Student: The target is Arabidopsis thaliana chloroplastic uroporphyrinogen decarboxylase 1 (HEME1): SSSSSDPLLVKAAKGQAISRPPAWMMRQAGRYMAVYQKLAKKHPSFRERSENTDLIVEISLQPWQAFRPDGVIIFSDILTPLPAFGVPFDIEEVKGPVIQSPIRTEEDMKRLHPIDFEKLQFVGDSLKILRREVGEHAAVLGFVGAPWTIATYIVEGGTTRTYTVIKNMCHTAPDVLRALLSHLTKAITEYVVYQVEHGAHCIQIFDSWGGQLTPEMWERWSKPYIEEIIHAVKKRCPDTPIVFYINGNGGLLERMKGTGADVIGLDWTVDMADGRRRLGSEVSVQGNVDPAYLFSPLPALTEEIERVVKCAGPKGHILNLGHGVLVGTPEEAVAHFFETARNLDYQTLFQNHVPAEKAEPELVV

The starting design is an 82-residue minibinder: SDLTQRLEELKQRLYQLVVEIFRLMEEGVSPEEIQRLLDEIEKLFEELENIATQLKSPEWAEDILRWHMYIMQILQKLQSQL

A model of the two together, with the target as the first chain:
């Protein structure tokens, strides 16, 4: 379709002129919503909720129905594609995600195979439905985990606080780890393209555990693989913006820009004006209202939203939180966030803000 | 059921702590208030971790970890105002 028919979020990601920032929230569907809690009580298995097309669509649309965000992200998990390339996983009652057969040796690597989309039809079907339901009004968002983050789960066998096995592997079996990361890079690239082909307007890459690496180690073990994914996706899907986000990313911003992502998602700990200055005008930003402001009085939330938007500037900004929505967040505050974003007008917001010492006359043509 | 009720009570305590930290960011904070918040957070998450073990719920275990990391980050930001 033409660029004039693109959703507002896509236009912002590409740095195009628009009248207000698009807004969506990481984790906008979830346990803070009463409607989700009711559905989750009825369907207590997370695997079922994330792998049944009807449930995925219902959950993904809950925030759309309630708040009308400018982006609707598929309800899914970064581990969802693992069985499709040879890494089965379970969700266990106590441990959470469990990879029963971790990959740590060259012999273990033999279990890997190219990604099999027959095992992921629920993702494609869900994206098609979401595109049909909201694509005239909002961007449909797909997402993936970055290779380092996925490798952490596969090597550790689940969630860990120490990352001891994969960190040791960086030193004791680096060739096996590189081979694993390369396999994941290829699988994730295909999975991004799959999501785009089935209806996603935009893809977010999450490197959730990237912040656990020093910047030097991140550049060695994560960045090159993310660069490869982005490069390949941009060749195959040139109209699809890529958003890149890391938890706790204040020390990595310039390095993240180097991946070639269209949008850098800013963590809430980054001052938006500082982050915009550090990243420059050639890349768009996403974020970064602190989720704590959703617990504030509504006028204070309005003021903070306006401050963040003013700092980000009138081009290349996707309004979001700088962290996922927290359990316990009042639904009224989320509604207010989206209403505030919908009622913003860049022309009003930026024309009325001219510092006295720096005011200049308009250019006469 | 009993664990569910206790969990709801602790969720209210979490909510109140976040609201209090946000209020103090606006009003100003003292070292004594920081120490009180640290003590209360330690007690709260000790109880939540105990409940998470008993619940055997992976979603809850994940949420407790996310909450703990988040509330410590906002407390650290509050502390930096000293």
């Amino acid at each position: 379709s033409s660029s004039s028919s693109d959703p507002l979020l896509v236009k912002a990601a590409k740095g195009q002129a628009i009248s207000r920032p698009p807004a969506w929230m990481m984790r906008q569907a979830g346990r803070y919503m009463a409607v989700y809690q009711k559905l989750a009580k009825k369907h207590p298995s997370f695997r079922e909720r994330s792998e049944n097309t009807d449930l995925i669509v219902e959950i993904s649309l809950q925030p759309w129905q309630a708040f009308r965000p400018d982006g609707v992200i598929i309800f899914s998990d970064i581990l969802t594609p693992l069985p499709a390339f040879g890494v089965p996983f379970d969700i266990e009652e106590v441990k959470g995600p469990v990879i029963q057969s971790p990959i740590r040796t060259e012999e273990d690597m033999k279990r890997l195979h190219p990604i099999d989309f027959e095992k992921l039809q629920f993702v494609g079907d869900s994206l098609k439905i979401l595109r049909r339901e909201v694509g005239e009004h909002a961007a449909v968002l797909g997402f993936v985990g970055a290779p380092w983050t996925i490798a952490t789960y596969i090597v550790e066998g689940g969630t860990t606080r120490t990352y001891t096995v994969i960190k040791n592997m960086c030193h004791t079996a680096p060739d096996v780890l590189r081979a694993l990361l390369s396999h994941l890079t290829k699988a994730i690239t295909e999975y991004v393209v799959y999501q785009v082909e089935h209806g996603a307007h935009c893809i977010q890459i999450f490197d959730s555990w990237g912040g656990q690496l020093t910047p030097e180690m991140w550049e060695r073990w994560s960045k090159p693989y993310i660069e490869e994914i982005i490069h390949a996706v941009k060749k195959r899907c040139p109209d699809t913006p890529i958003v890149f986000y890391i938890n706790g990313n204040g020390g990595l911003l310039e390095r993240m820009k180097g991946t070639g992502a269209d949008v850098i998602g800013l963590d809430w700990t980054v001052d938006m004006a500082d982050g915009r200055r550090r990243l420059g005008s050639e890349v768009s930003v996403q974020g970064n209202v602190d989720p704590a402001y959703l617990f504030s009085p509504l006028p204070a939330l309005t003021e903070e939203i306006e401050r963040v938007v003013k700092c980000a500037g009138p081009k290349g900004h996707i309004l979001n939180l700088g962290h996922g929505v927290l359990v316990g967040t009042p639904e009224e505050a989320v509604a207010h966030f989206f209403e505030t974003a919908r009622n913003l007008d860049y022309q009003t917001l930026f024309q009325n803000h001219v510092p006295a010492e720096k005011a200049e006359p308009e250019l006469v043509v | 059921s009993d664990l569910t009720q206790r969990l709801e009570e602790l969720k209210q305590r979490l909510y109140q702590l976040v609201v209090e930290i946000f209020r103090l960011m606006e009003e100003g904070v003292s070292p004594e208030e920081i120490q009180r918040l640290l003590d209360e957070i330690e007690k709260l998450f000790e109880e939540l971790e105990n409940i998470a073990t008993q619940l055997k719920s992976p979603e809850w275990a994940e949420d407790i970890l996310r909450w703990h990391m988040y509330i410590m980050q906002i407390l650290q930001k509050l502390q930096s105002q000293l």

Where do they meet?

Tutor: The binder's first and third helices cover target Trp268, Ala292, Phe295, Leu326 and Val327. Nearby, its acidic residues face target Arg31 and Arg49, and a loop runs alongside target Glu93. Every structure and effect on binding here is computed rather than measured.

Student: Is the first trial, D63Y, harmful or helpful?

Tutor: Harmful, the prediction says. Binder Asp63, in the third helix, forms a salt bridge with target Arg31. Tyrosine cannot supply that charge, a plausible cause, though its placement is uncertain. The start remains the working design.

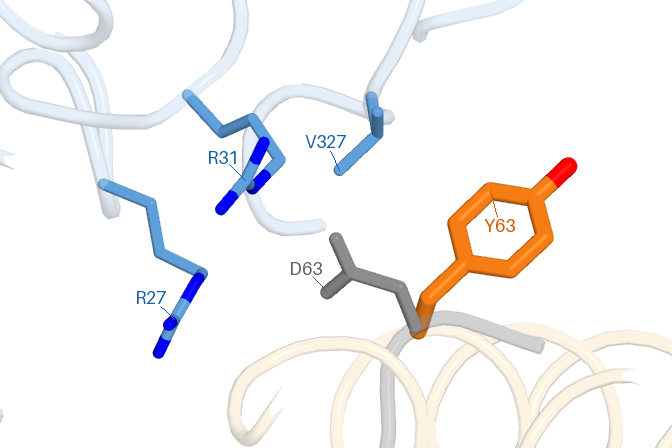
D63Y near target Arg27, Arg31 and Val327, with the old side chain gray, the new one orange and target residues blue. In every panel, a dashed line is a polar contact in that particular model; the description keeps to bonds found in a majority of the models.

Student: Following Q73Y, how does the binder compare?

Tutor: It is predicted to bind worse, so glutamine stays. Binder Gln73 rests against target Trp268 and hydrogen-bonds to it. A bulky ring may fit poorly, but there is no reliable structure to confirm that.

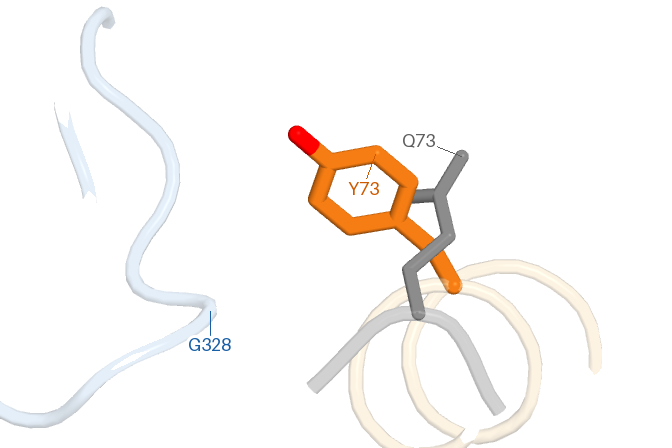
Q73Y near target Gly328, with the old binder laid onto the new pose.

Student: Is Y15M an improvement?

Tutor: Yes, a large predicted improvement, and it joins the working design. In the binder's first helix, Tyr15 touches target Phe295 and Pro330, whereas methionine touches Phe295 and Val365. A flexible, nonpolar chain may settle better there, even though binder Val18 and Phe22 lose contacts.

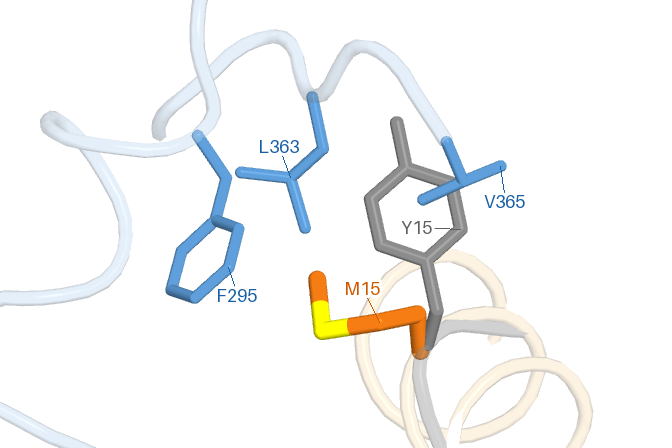
Y15M near target Phe295, Leu363 and Val365, with the old binder laid onto the new pose.

Student: I only have budget for variants that improve binding. Does D63M qualify?

Tutor: It doesn't; predicted binding drops sharply. In the working design, Asp63 pairs with both target Arg27 and Arg31. The variant cannot be placed with confidence, but two uncharged replacements faring worse suggests the charge matters.

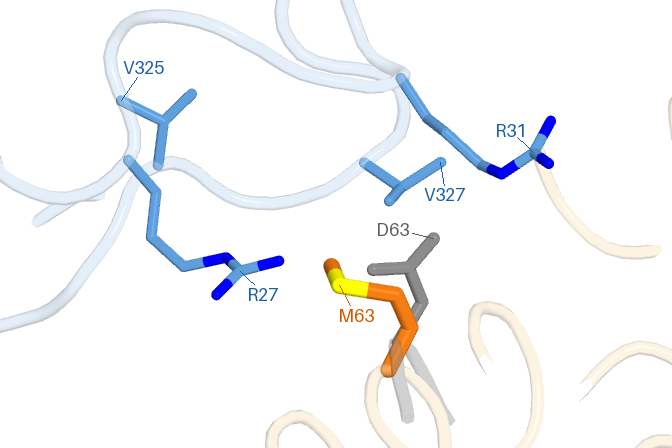
D63M near target Arg27, Arg31 and Val327.

Student: Does S57V/W67L sacrifice binding strength?

Tutor: Yes, a large loss is expected, and neither is kept. Binder Ser57 makes a backbone hydrogen bond with target Glu93, while binder Trp67 lies against target Phe295 and Leu326 and hydrogen-bonds to the Val327 backbone. Leucine lacks that broad ring and its donor, but the new arrangement is unclear, and either change could be responsible.

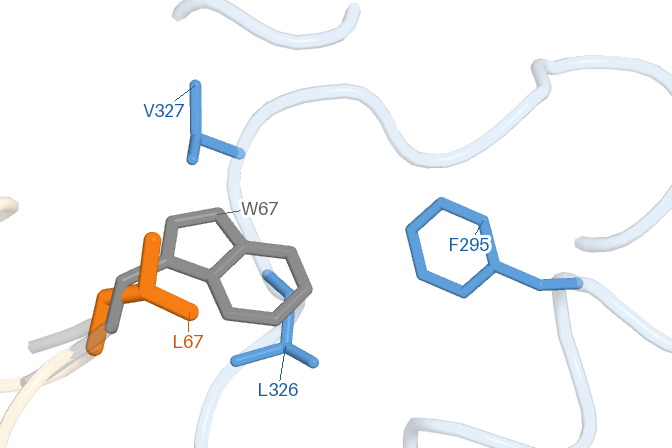
W67L near target Phe295, Leu326 and Val327.

Student: Is the binder worse after S57H/R66D?

Tutor: No, it is predicted to bind about the same, so the working design stands. At binder position 66, aspartate turns a like-charge encounter with target Arg27 into a salt bridge. However, binder His57 only grazes target Glu93, without serine's backbone bond. The effects may cancel.

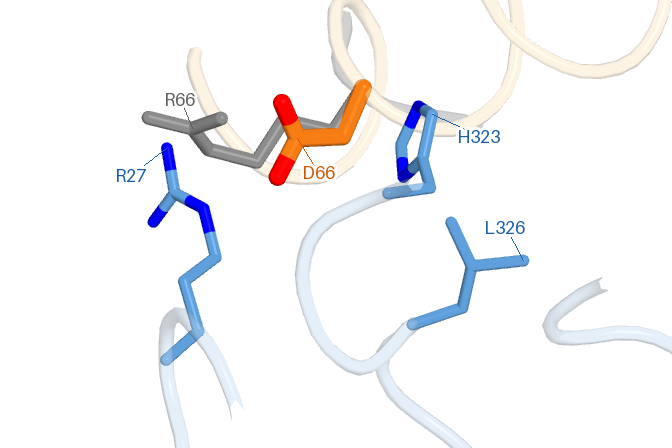
R66D near target Arg27, His323 and Leu326.

Student: Does K11L/S57D help or harm?

Tutor: It helps greatly in the prediction, and both changes carry forward. Binder Lys11 has no steady contact, whereas leucine reaches nonpolar target Val327. In the binder's loop, Asp57 retains the backbone bond to target Glu93 and adds a salt bridge with Arg31. Binder Val18 also regains its contacts. Both changes look sensible, and this trial cannot divide the credit.

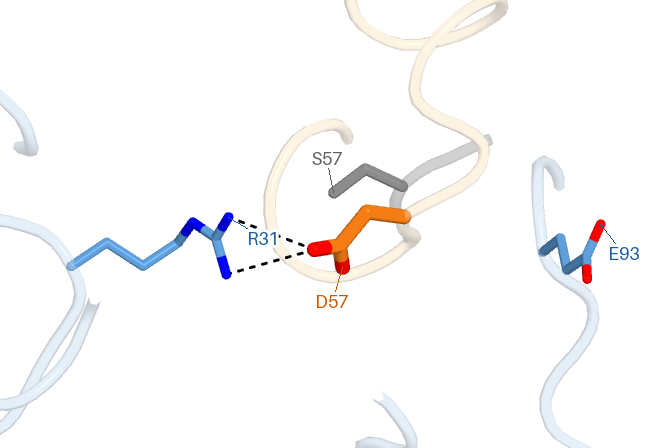
S57D near target Arg31 and Glu93.

Student: How does W60F/R66E compare with the new working design?

Tutor: Its computed binding is far worse, so it is dropped. Binder Phe60 touches target Arg31 and Val327 just as tryptophan does, and binder Glu66 pairs with target Arg27. But binder Leu11 loses Val327, and binder Asp57 loses its backbone bond. Those losses may outweigh the new salt bridge.

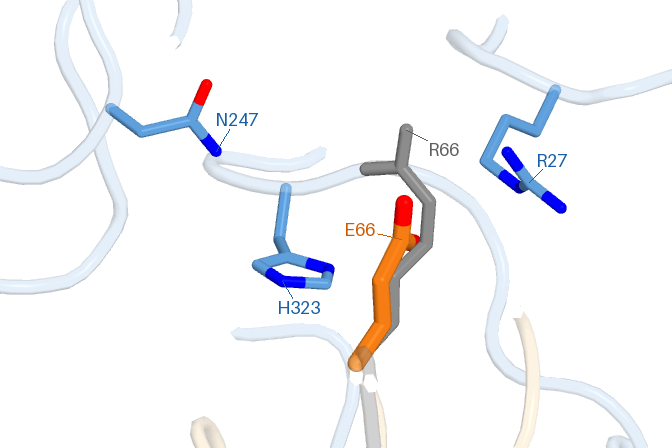
R66E near target Arg27, Asn247 and His323.

Student: Does Q73M improve on the working design?

Tutor: No, it's predicted to be on par, and glutamine stays. Binder Gln73 now leans on target Trp268 without a hydrogen bond, and methionine does likewise. A slender chain seems to fit where tyrosine may not.

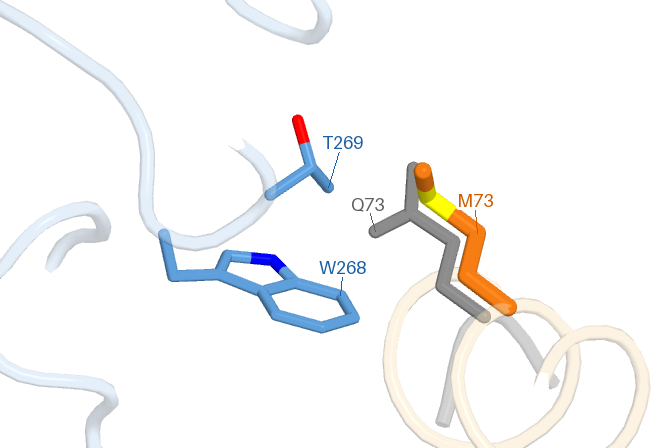
Q73M near target Trp268 and Thr269.

Student: Does F22W/R66S earn a place in my budget?

Tutor: No, modelled binding slips slightly. Binder Ser66 trades proximity to target Arg27 for hydrogen bonds with His323. At binder position 22, tryptophan keeps target Ala292 but loses Tyr293, and binder Leu11 and Val18 lose contacts too. The larger ring may shift the first helix, though neither change is tested alone.

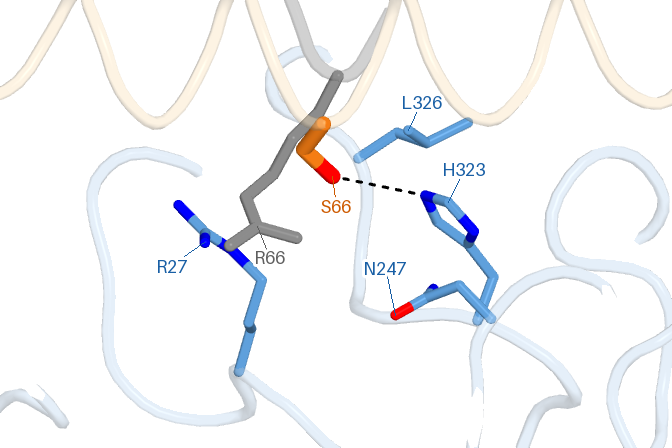
R66S near target Arg27, His323 and Leu326.

Student: Does F22M cost binding strength?

Tutor: No, predicted strength improves, and Met22 enters the working design. It touches target Ala292 and Tyr293, as phenylalanine does, so the contacts don't explain the gain. Flexibility may allow a closer fit.

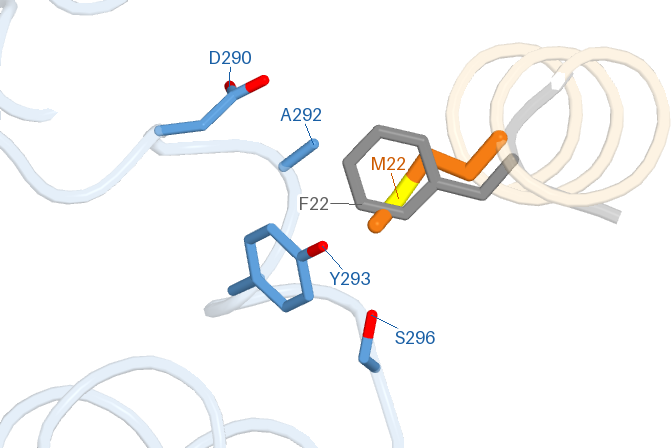
F22M near target Ala292, Tyr293 and Ser296.

Student: Does E59L make it a worse binder?

Tutor: No, expected binding is about the same, and glutamate stays. Binder Glu59 forms salt bridges with target Arg31 and Arg49 and a hydrogen bond with Tyr36, while leucine retains only the Phe46 contact. New contacts elsewhere may compensate, or those polar bonds may barely repay the cost of shedding water.

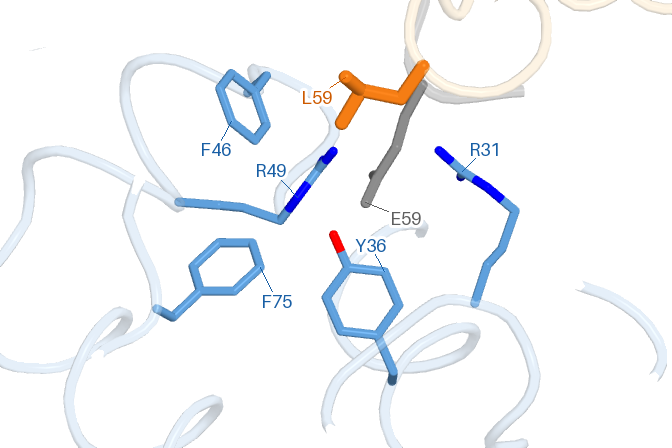
E59L near target Arg31, Tyr36, Phe46 and Arg49.

Student: Is P58Y harmful or helpful?

Tutor: Neither, by the prediction, so proline remains. Binder Pro58 sits against target Ile91, Glu93 and Gly96. Tyrosine lies along target Val94 through Pro97 and hydrogen-bonds to Thr159 and, through its backbone, Glu93. Losing proline's rigidity might offset those additions.

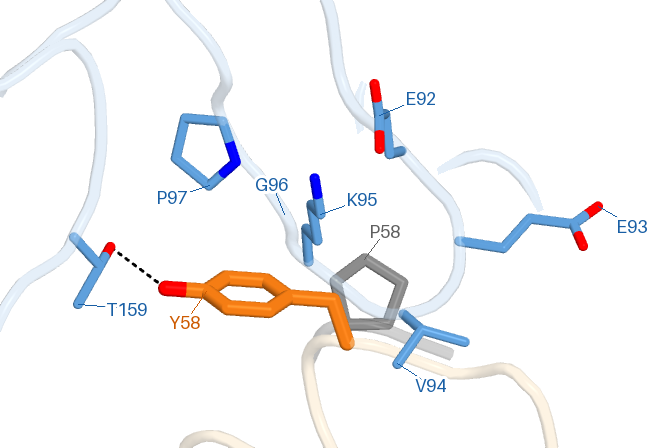
P58Y near target Glu93, Val94, Pro97 and Thr159.

Student: Following W60N, how does binding compare?

Tutor: It is computed to be comparable, and tryptophan stays. Binder Trp60 rests on target Arg31 and Val327, whereas asparagine hydrogen-bonds to Arg31. Binder Glu59 and Asp63 lose salt bridges, but new contacts farther along the third helix may make up for them.

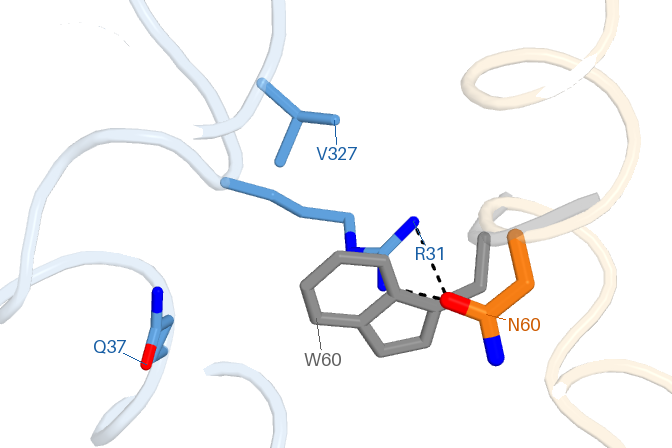
W60N near target Arg31, Gln37 and Val327.

Student: Which design is best overall?

Tutor: The one carrying K11L/Y15M/F22M/S57D, predicted to bind far better than the start: SDLTQRLEELLQRLMQLVVEIMRLMEEGVSPEEIQRLLDEIEKLFEELENIATQLKDPEWAEDILRWHMYIMQILQKLQSQL

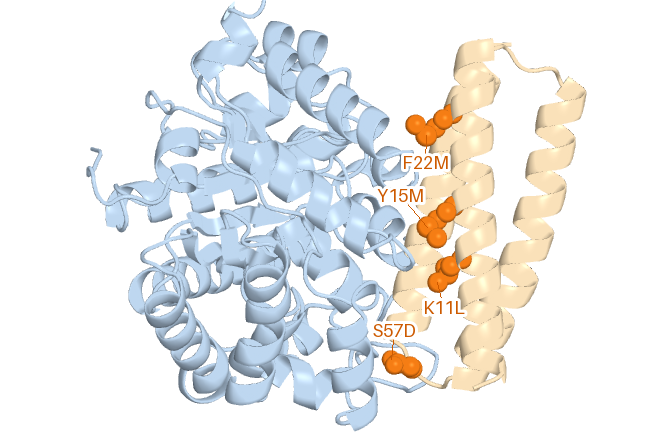
The final complex, with the target pale blue, the binder pale orange and side chains that differ from the start as orange spheres.

Student: What does this target want from a binder?

Tutor: The predictions favor flexible, nonpolar methionines at binder positions 15 and 22, against target Phe295, Ala292 and Tyr293. They favor binder Leu11 and Asp57, tested together, facing target Val327 and Arg31, and an acid at binder position 63 beside the target's arginines. Binder Trp67 and Tyr70 supply aromatic packing and hydrogen bonds around target Leu326, though neither is tested alone.

Binder positions 58, 59 and 60 each tolerate a very different side chain, and removing the positive charge at 66 brings no gain in the combinations tried. The predictions argue against uncharged replacements at 63, a bulky ring at 73, and the pairs S57V/W67L and W60F/R66E.